Designing a minibinder against a DUF1840 protein from Saezia sanguinis

The surface that the binder covered on this DUF1840 domain-containing protein from Saezia sanguinis had two main parts: strands and loops near the start of the chain, and a helical stretch near its end. Both mixed hydrophobic side chains with charged ones.

Target sequence: MTYTFKSQATGDLLMLTKPAQQILELVGKDPSKPGIIDVHEIAGAITALQKAIDAEKNRAKATPEANEAAQADMQEANIPISLEQRAWPFIEMLKAAQSAGKPVVWGV

Starting design, a minibinder of 92 residues: SSSEEEEELKKKLKERLKKYPEEVRKKVLNIARKAIEAGFSEEDRLKILLQFLFLVDLKKPEKAEVAFNIFILDAKNDPEFIKAFEKKKSSQ

Structure prediction before any mutation:
């Protein structure tokens, strides 16, 4: 199942269900229903995602033993994907929507 | 309704591609191939390719390619996406 995020500022952005749910919860939206990030909400949404990205990075630095194990896993198996990498296209969509004065919607 | 929307998306994609260097066009072909192999519908593939070009316009084609590879990896590991693809294929 995929989410389709739409904005008049950009083309459609598809996401798989689990990453989309994670991102929407971080920005304070209910992923189970059609929704909107209105123009005045976009700055807060970007800030919330950036804070979560920074928190993930700081946790990795504060636990070198866990970070060492994660690095070993990256070398031997599929590399774990960071929140920053997953969220980047959505953050860019939000920035473009903000600049154009247009909302971002899904489930419509 | 999906057939007419798909034709409009195809026209948009073809027009956009004319404006890009061959390097970007080659990346688009590779992304299209990977999206087919991963089981995306034609309509969804067109949306993926148009989003890739949006990210290229930000002068970050390498990051755009990484974002697509992550999206493909997520699709490969999502059982509900795989199940939905098999259902669509059998109904078409």
């Amino acid at each position: 199942m995929t989410y389709t995020f739409k904005s008049q500022a950009t083309g459609d952005l598809l996401m798989l269900t689990k990453p989309a749910q994670q991102i929407l919860e971080l920005v304070g939206k209910d992923p189970s229903k059609p929704g909107i990030i209105d123009v005045h909400e976009i700055a807060g949404a970007i800030t919330a995602l950036q804070k979560a990205i920074d928190a993930e990075k700081n946790r990795a630095k504060a636990t070198p033993e866990a970070n060492e194990a994660a690095q070993a896993d990256m070398q031997e198996a599929n590399i774990p994907i960071s929140l920053e990498q997953r969220a980047w296209p959505f953050i860019e969509m939000l920035k473009a929507a903000q600049s154009a004065g247009k909302p971002v919607v899904w489930g419509v | 309704s999906s057939s007419e929307e798909e034709e409009e998306l195809k026209k948009k994609l073809k027009e956009r591609l004319k404006k890009y260097p061959e390097e970007v066009r080659k990346k688009v072909l590779n992304i299209a191939r990977k999206a087919i192999e991963a089981g995306f519908s034609e309509e969804d593939r067109l949306k993926i390719l148009l989003q890739f070009l949006f990210l290229v316009d930000l002068k970050k084609p390498e990051k755009a390619e990484v974002a697509f590879n992550i999206f493909i990896l997520d699709a490969k590991n999502d059982p509900e996406f795989i199940k939905a693809f098999e259902k669509k294929k059998s109904s078409q």

The binder's third helix lay across target Asp12, Leu13 and Leu14 and reached target Trp88, Pro89 and Glu92. Its fourth helix ran from target Trp88 past Ile81 and Arg86 to Leu16. All structures, and all judgments of whether binding rose, fell or held, came from computation rather than measurement. Each candidate was made from the best design so far, the current lead, and compared with it.

Candidate 1. The first replacement was Lys47 to Arg, in the binder's third helix. The lysine packed against target Asp12 and Leu14 and formed a salt bridge with Asp12, close to the like charge of target Lys6. Predicted affinity improved, and this candidate became the current lead. Arginine kept the same partners, while binder Leu55 lost touch with target Glu92. Its broad guanidinium group may have paired better with the aspartate, though the contacts alone did not explain the gain.

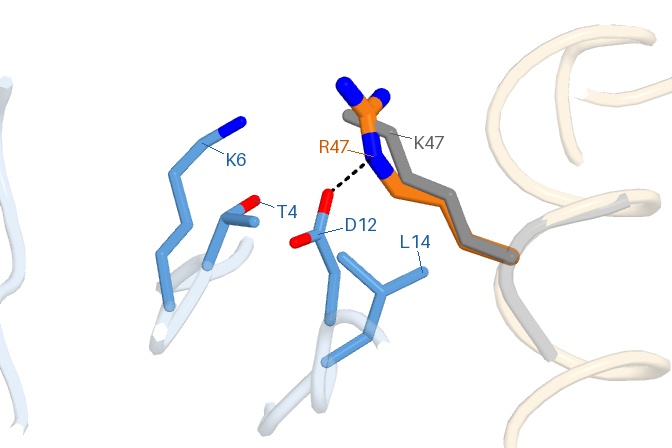
Lys47 to Arg beside target Thr4, Lys6, Asp12 and Leu14, with the old side chain gray, the new one orange and target residues blue. Here and below, any dashes link polar atoms that lie close in one sampled model; the text goes by what most predictions agree on, which may be fewer bonds.

Candidate 2. Lys63 to Val changed a residue in the binder's fourth helix that rested on target Trp88. This variant was predicted to bind worse and was set aside. Valine still touched the tryptophan, but binder Leu73 lost its contact with target Ile81. A short, branched side chain probably covered the indole ring less well than lysine's long one, and valine is also less comfortable in a helix.

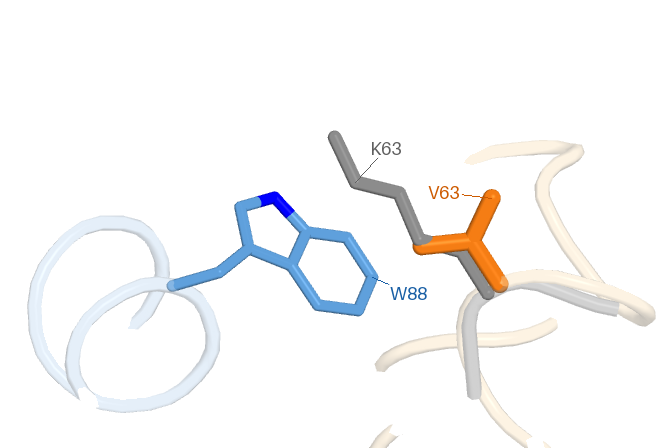
Lys63 to Val beside target Trp88.

Candidate 3. Arg47 to Ile replaced the binder residue that paired with target Asp12 and leaned on Leu14. The computed verdict was strongly destabilizing for binding, so arginine stayed. The variant could not be placed on the target with confidence. Isoleucine cannot form a salt bridge, which suggested that the charge pair mattered more here than added hydrophobicity.

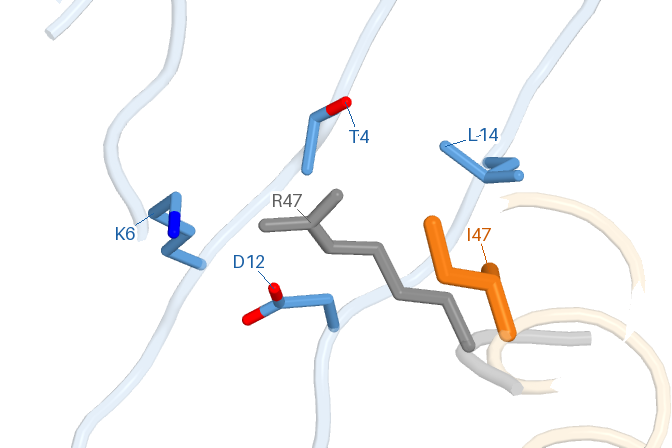
Arg47 to Ile, laid onto the earlier design's pose, with target Thr4, Lys6, Asp12 and Leu14.

Candidate 4. Ser3 to Lys fell in the binder's first helix, where the serine had no consistent contact with the target. Against the current lead, predicted binding was stronger, and the replacement was carried forward alongside Arg47. The lysine made no lasting contact either, so the interface offered no explanation. An effect on the binder's own helix or overall charge was possible.

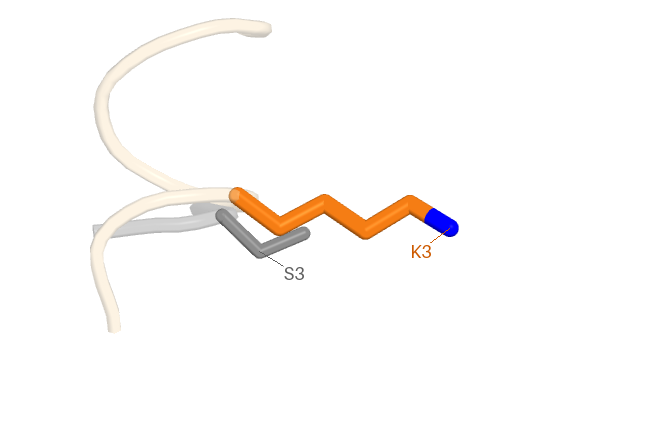
Ser3 to Lys, with no target residue near enough to be drawn.

Candidate 5. Leu73 to Ile altered a side chain in the binder's fourth helix that lay against target Ile81. Predicted affinity held at about the same level, and the current lead kept its leucine. Isoleucine met the same target residue. This contact apparently accepted either shape of a medium-sized hydrophobic group.

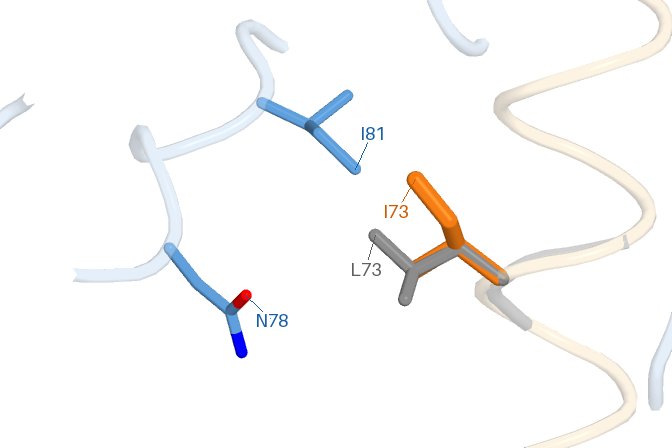
Leu73 to Ile near target Asn78 and Ile81.

Candidate 6. Ile48 to Phe changed a residue in the binder's third helix that sat on target Leu14. The variant was expected to bind far worse and was dropped. Phenylalanine found no stable contact with the target, and binder Asp78 and Phe81 both came away from target Leu16. The ring was probably too bulky for the space, disturbing the fit along that strand.

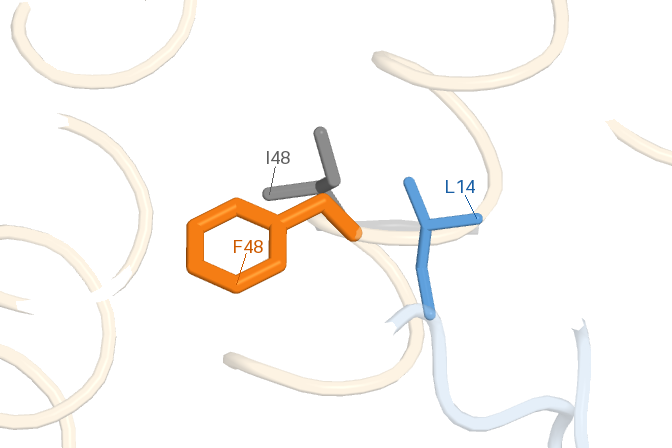
Ile48 to Phe beside target Leu14.

Candidate 7. Two replacements came together in the binder's fourth helix, Ala67 to Val and Ala75 to Val. Ala67 touched target Trp88, and Ala75 touched target Leu16. The pair was computed to destabilize binding, and neither was kept. Both valines held those contacts, and Val67 also reached target Pro89. However, binder Phe71 lost target Met15, and binder Asp78 and Phe81 lost target Leu16. Extra bulk may have propped the helix away from the strand, but neither valine could be blamed individually.

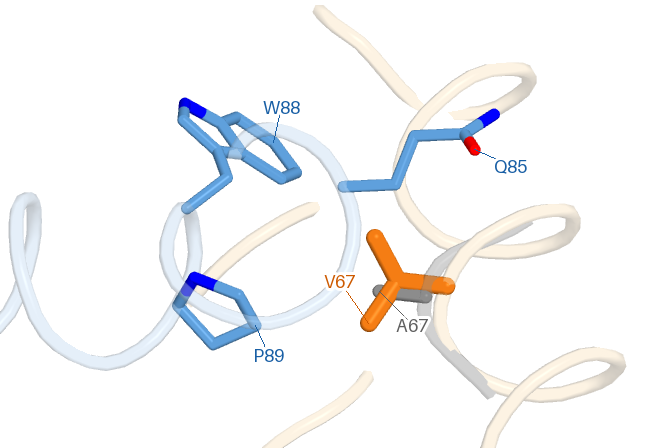
Ala67 to Val with target Gln85, Trp88 and Pro89.

Candidate 8. Lys60 to Glu was combined with Glu80 to Asp. Binder Lys60, in a loop, lay on target Trp88, while Glu80, in the fifth helix, only grazed target Met1. Predicted binding was roughly equivalent to that of the current lead, which stayed unchanged. Each new residue kept its predecessor's contact, and binder Phe81 gained one with target Thr2. The tolerated charge reversal suggested that position 60 met the tryptophan mainly through its carbon chain.

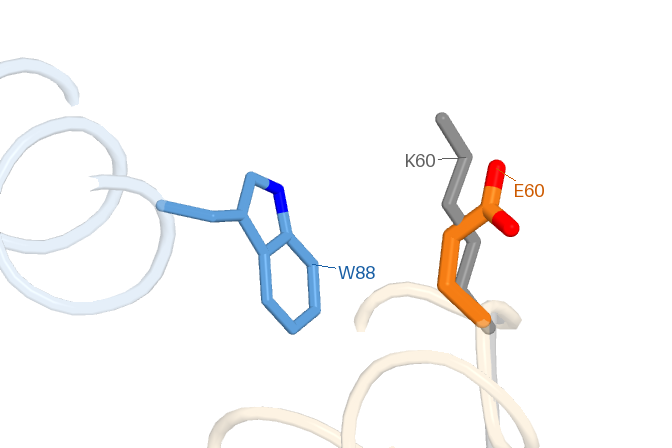
Lys60 to Glu beside target Trp88.

Candidate 9. Lys63 to Tyr returned to the binder's fourth-helix lysine on target Trp88. Predicted affinity diminished, and lysine remained. The tyrosine only brushed the tryptophan, and binder Lys60 lost its contact with it. Taken with the valine result, this suggested that a long, flexible chain fitted here better than either a branched group or a rigid ring.

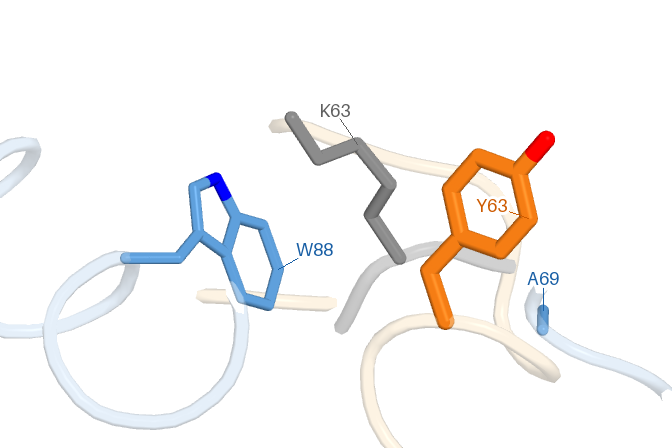
Lys63 to Tyr near target Ala69 and Trp88.

Candidate 10. Arg47 to His was paired with Glu80 to Leu. In the current lead, binder Arg47 packed against target Thr4 and Asp12 and formed its salt bridge with Asp12, while Glu80 lightly touched target Met1. This variant was predicted to bind much worse and was discarded. No reliable bound arrangement emerged. Histidine is shorter than arginine and mostly uncharged at neutral pH, so a lost salt bridge was a plausible cause, although Leu80 could have contributed.

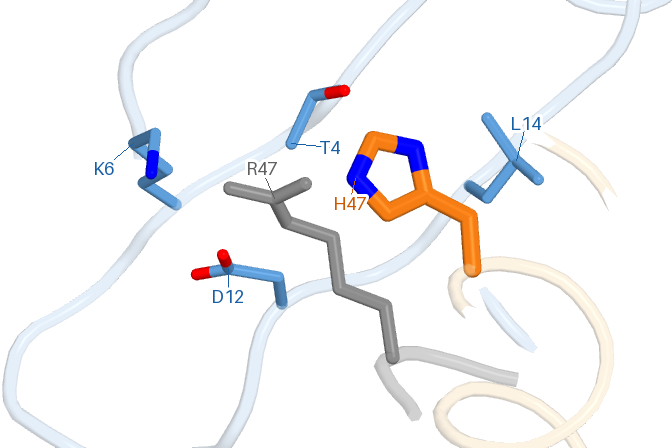
Arg47 to His with target Thr4, Lys6, Asp12 and Leu14.

Candidate 11. Ala64 to Gln lengthened a residue in the binder's fourth helix that scarcely reached target Trp88. The computed verdict was about neutral for binding, and the replacement was not adopted. Glutamine also stayed at the fringe of the tryptophan. Elsewhere, binder Gln51 gained a hydrogen bond to the backbone of target Leu14, binder Leu58 met target Trp88, and binder Val66 met target Gln85, while binder Phe71 lost target Met15. New contacts evidently did not guarantee a better prediction.

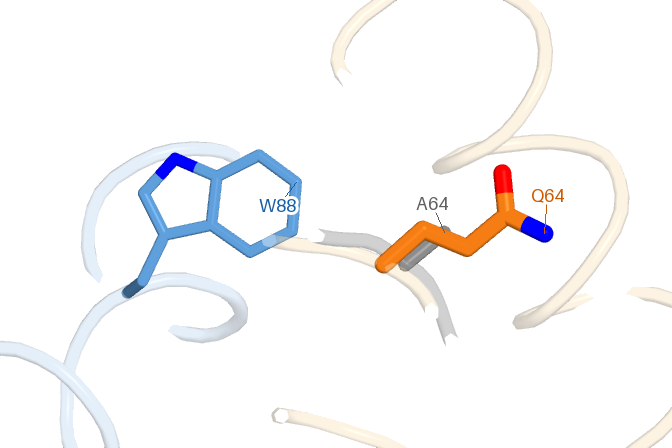
Ala64 to Gln beside target Trp88.

Candidate 12. Arg47 to Tyr came with Val66 to Ser. The binder's arginine was the partner of target Asp12, and its valine, in the fourth helix, skimmed target Gln85. Predicted binding was far weaker than for the current lead, so both replacements were rejected. The model gave no trustworthy placement. The serine's share was unknown, but tyrosine, like isoleucine and histidine, lacked the dependable positive charge that Asp12 seemed to need.

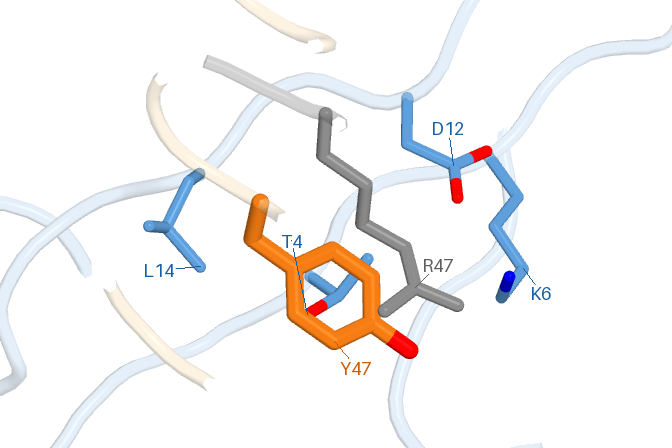
Arg47 to Tyr with target Thr4, Lys6, Asp12 and Leu14.

Candidate 13. Asp74 to Glu extended an acid in the binder's fourth helix that packed against target Leu16 and Pro19 and formed a salt bridge with target Arg86. Predicted affinity fell, and aspartate was retained. Glutamate preserved the salt bridge but lost both packing contacts, and binder Asp78 also left target Leu16. The shorter acid probably let the binder reach the arginine while staying snug against the leucine.

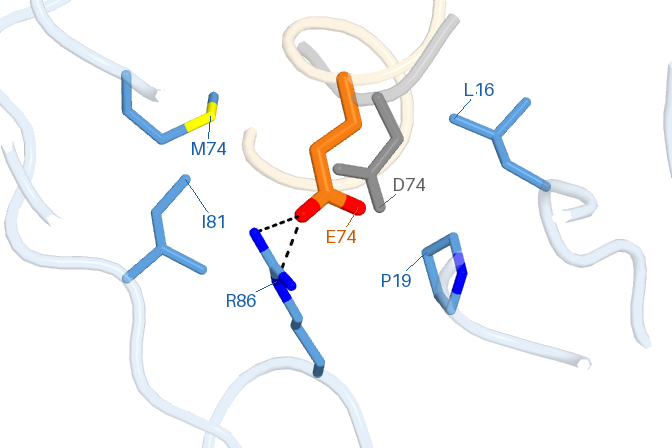
Asp74 to Glu among target Leu16, Pro19, Met74, Ile81 and Arg86.

Candidate 14. Phe40 to Trp was made together with Ile70 to Val. Binder Phe40, in a loop, touched target Leu14, and Ile70, in the fourth helix, lay against target Ile81 and Gln85. The variant was expected to bind far worse and went no further. Its position on the target was too uncertain for contacts to be read. Crowding by tryptophan, a gap left by valine, or both could have been responsible.

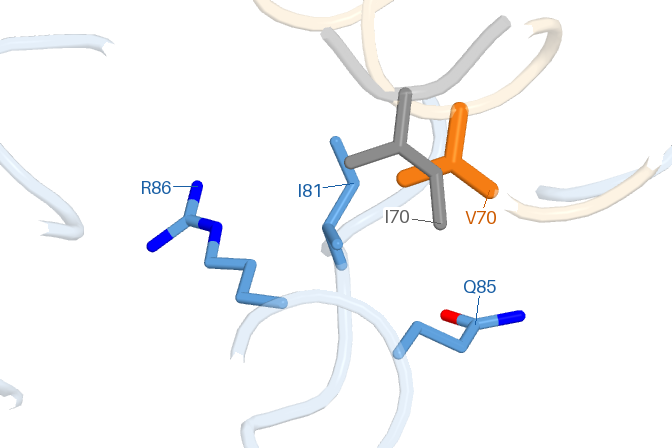
Ile70 to Val with target Ile81, Gln85 and Arg86.

Candidate 15. Asp78 to Met changed a binder loop residue resting on target Leu16. The replacement was computed to be destabilizing for binding, and the current lead stood. Methionine still touched the leucine, so the contacts did not account for the drop. Aspartate often supports turns by hydrogen bonding to nearby backbone, and such a role may have been lost.

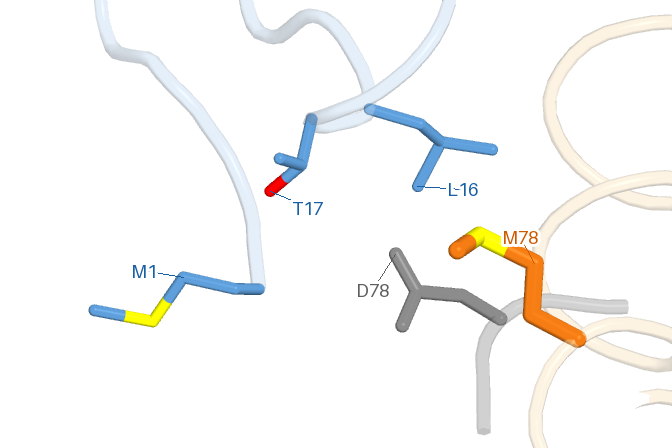
Asp78 to Met near target Met1, Leu16 and Thr17.

Candidate 16. Leu55 to Phe was combined with Phe71 to Leu. Binder Leu55, in the third helix, packed against target Trp88 and Pro89, while Phe71, in the fourth, covered target Leu14, Met15 and Leu16. Predicted binding was stronger than for the current lead, and both replacements were kept. Phe55 extended its reach to target Glu92, whereas Leu71 touched only target Leu16. Binder Lys60 gained a salt bridge with target Glu92, binder Gln51 traded packing on target Leu13 for a hydrogen bond to the backbone of Asp12, and binder Phe81 met target Thr2. Binder Phe54 and Leu58 lost target Glu92. Moving the aromatic bulk toward the tryptophan and proline may have seated the helices better, but neither replacement was tested alone.

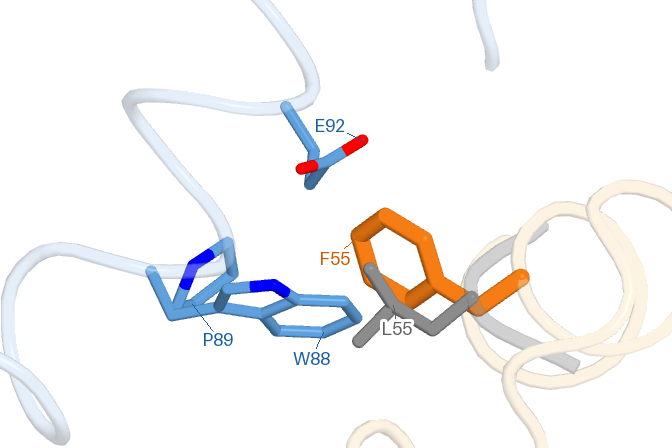
Leu55 to Phe with target Trp88, Pro89 and Glu92.

Candidate 16 was the best design overall, carrying Ser3 to Lys, Lys47 to Arg, Leu55 to Phe and Phe71 to Leu. It was predicted to bind far better than the starting design, and its interface was modelled with confidence.

Final design: SSKEEEEELKKKLKERLKKYPEEVRKKVLNIARKAIEAGFSEEDRLRILLQFLFFVDLKKPEKAEVAFNILILDAKNDPEFIKAFEKKKSSQ

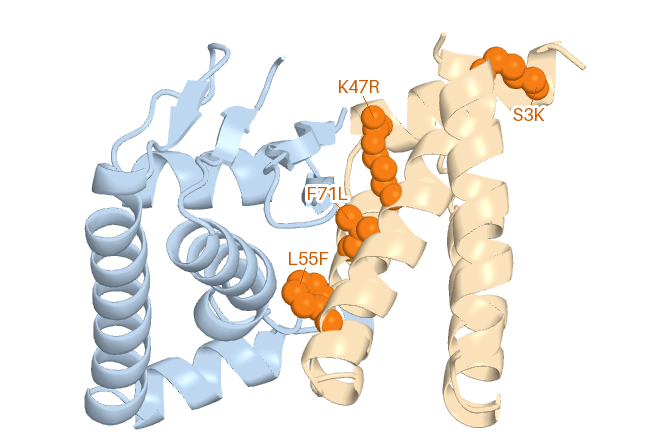
The whole final complex, with the target pale blue, the binder pale orange and side chains that differ from the start as orange spheres.

On the target's strand side, the predictions favored a long, positive side chain at binder position 47, facing target Asp12, with arginine ahead of lysine. Every candidate without that charge fared far worse. Target Leu14 was best served by isoleucine rather than an aromatic ring at binder position 48. Around target Leu16 and Arg86, aspartate was preferred at binder positions 74 and 78, and even the longer glutamate at 74 came at a cost.

On the helical side, the predictions favored a flexible lysine at binder position 63 against target Trp88, and Phe55 over target Trp88 and Pro89 in combination with Leu71. Binder positions 60, 64 and 73 tolerated the replacements tried, while Lys3 helped for reasons the interface did not reveal. Enlarging binder Ala67 and Ala75 together was disfavored, as was pairing Trp40 with Val70. Overall, the predictions favored keeping the salt bridges to target Asp12 and Arg86, matching side-chain size closely to the surface, and avoiding bulk that pushed the binder off target Leu14 and Leu16.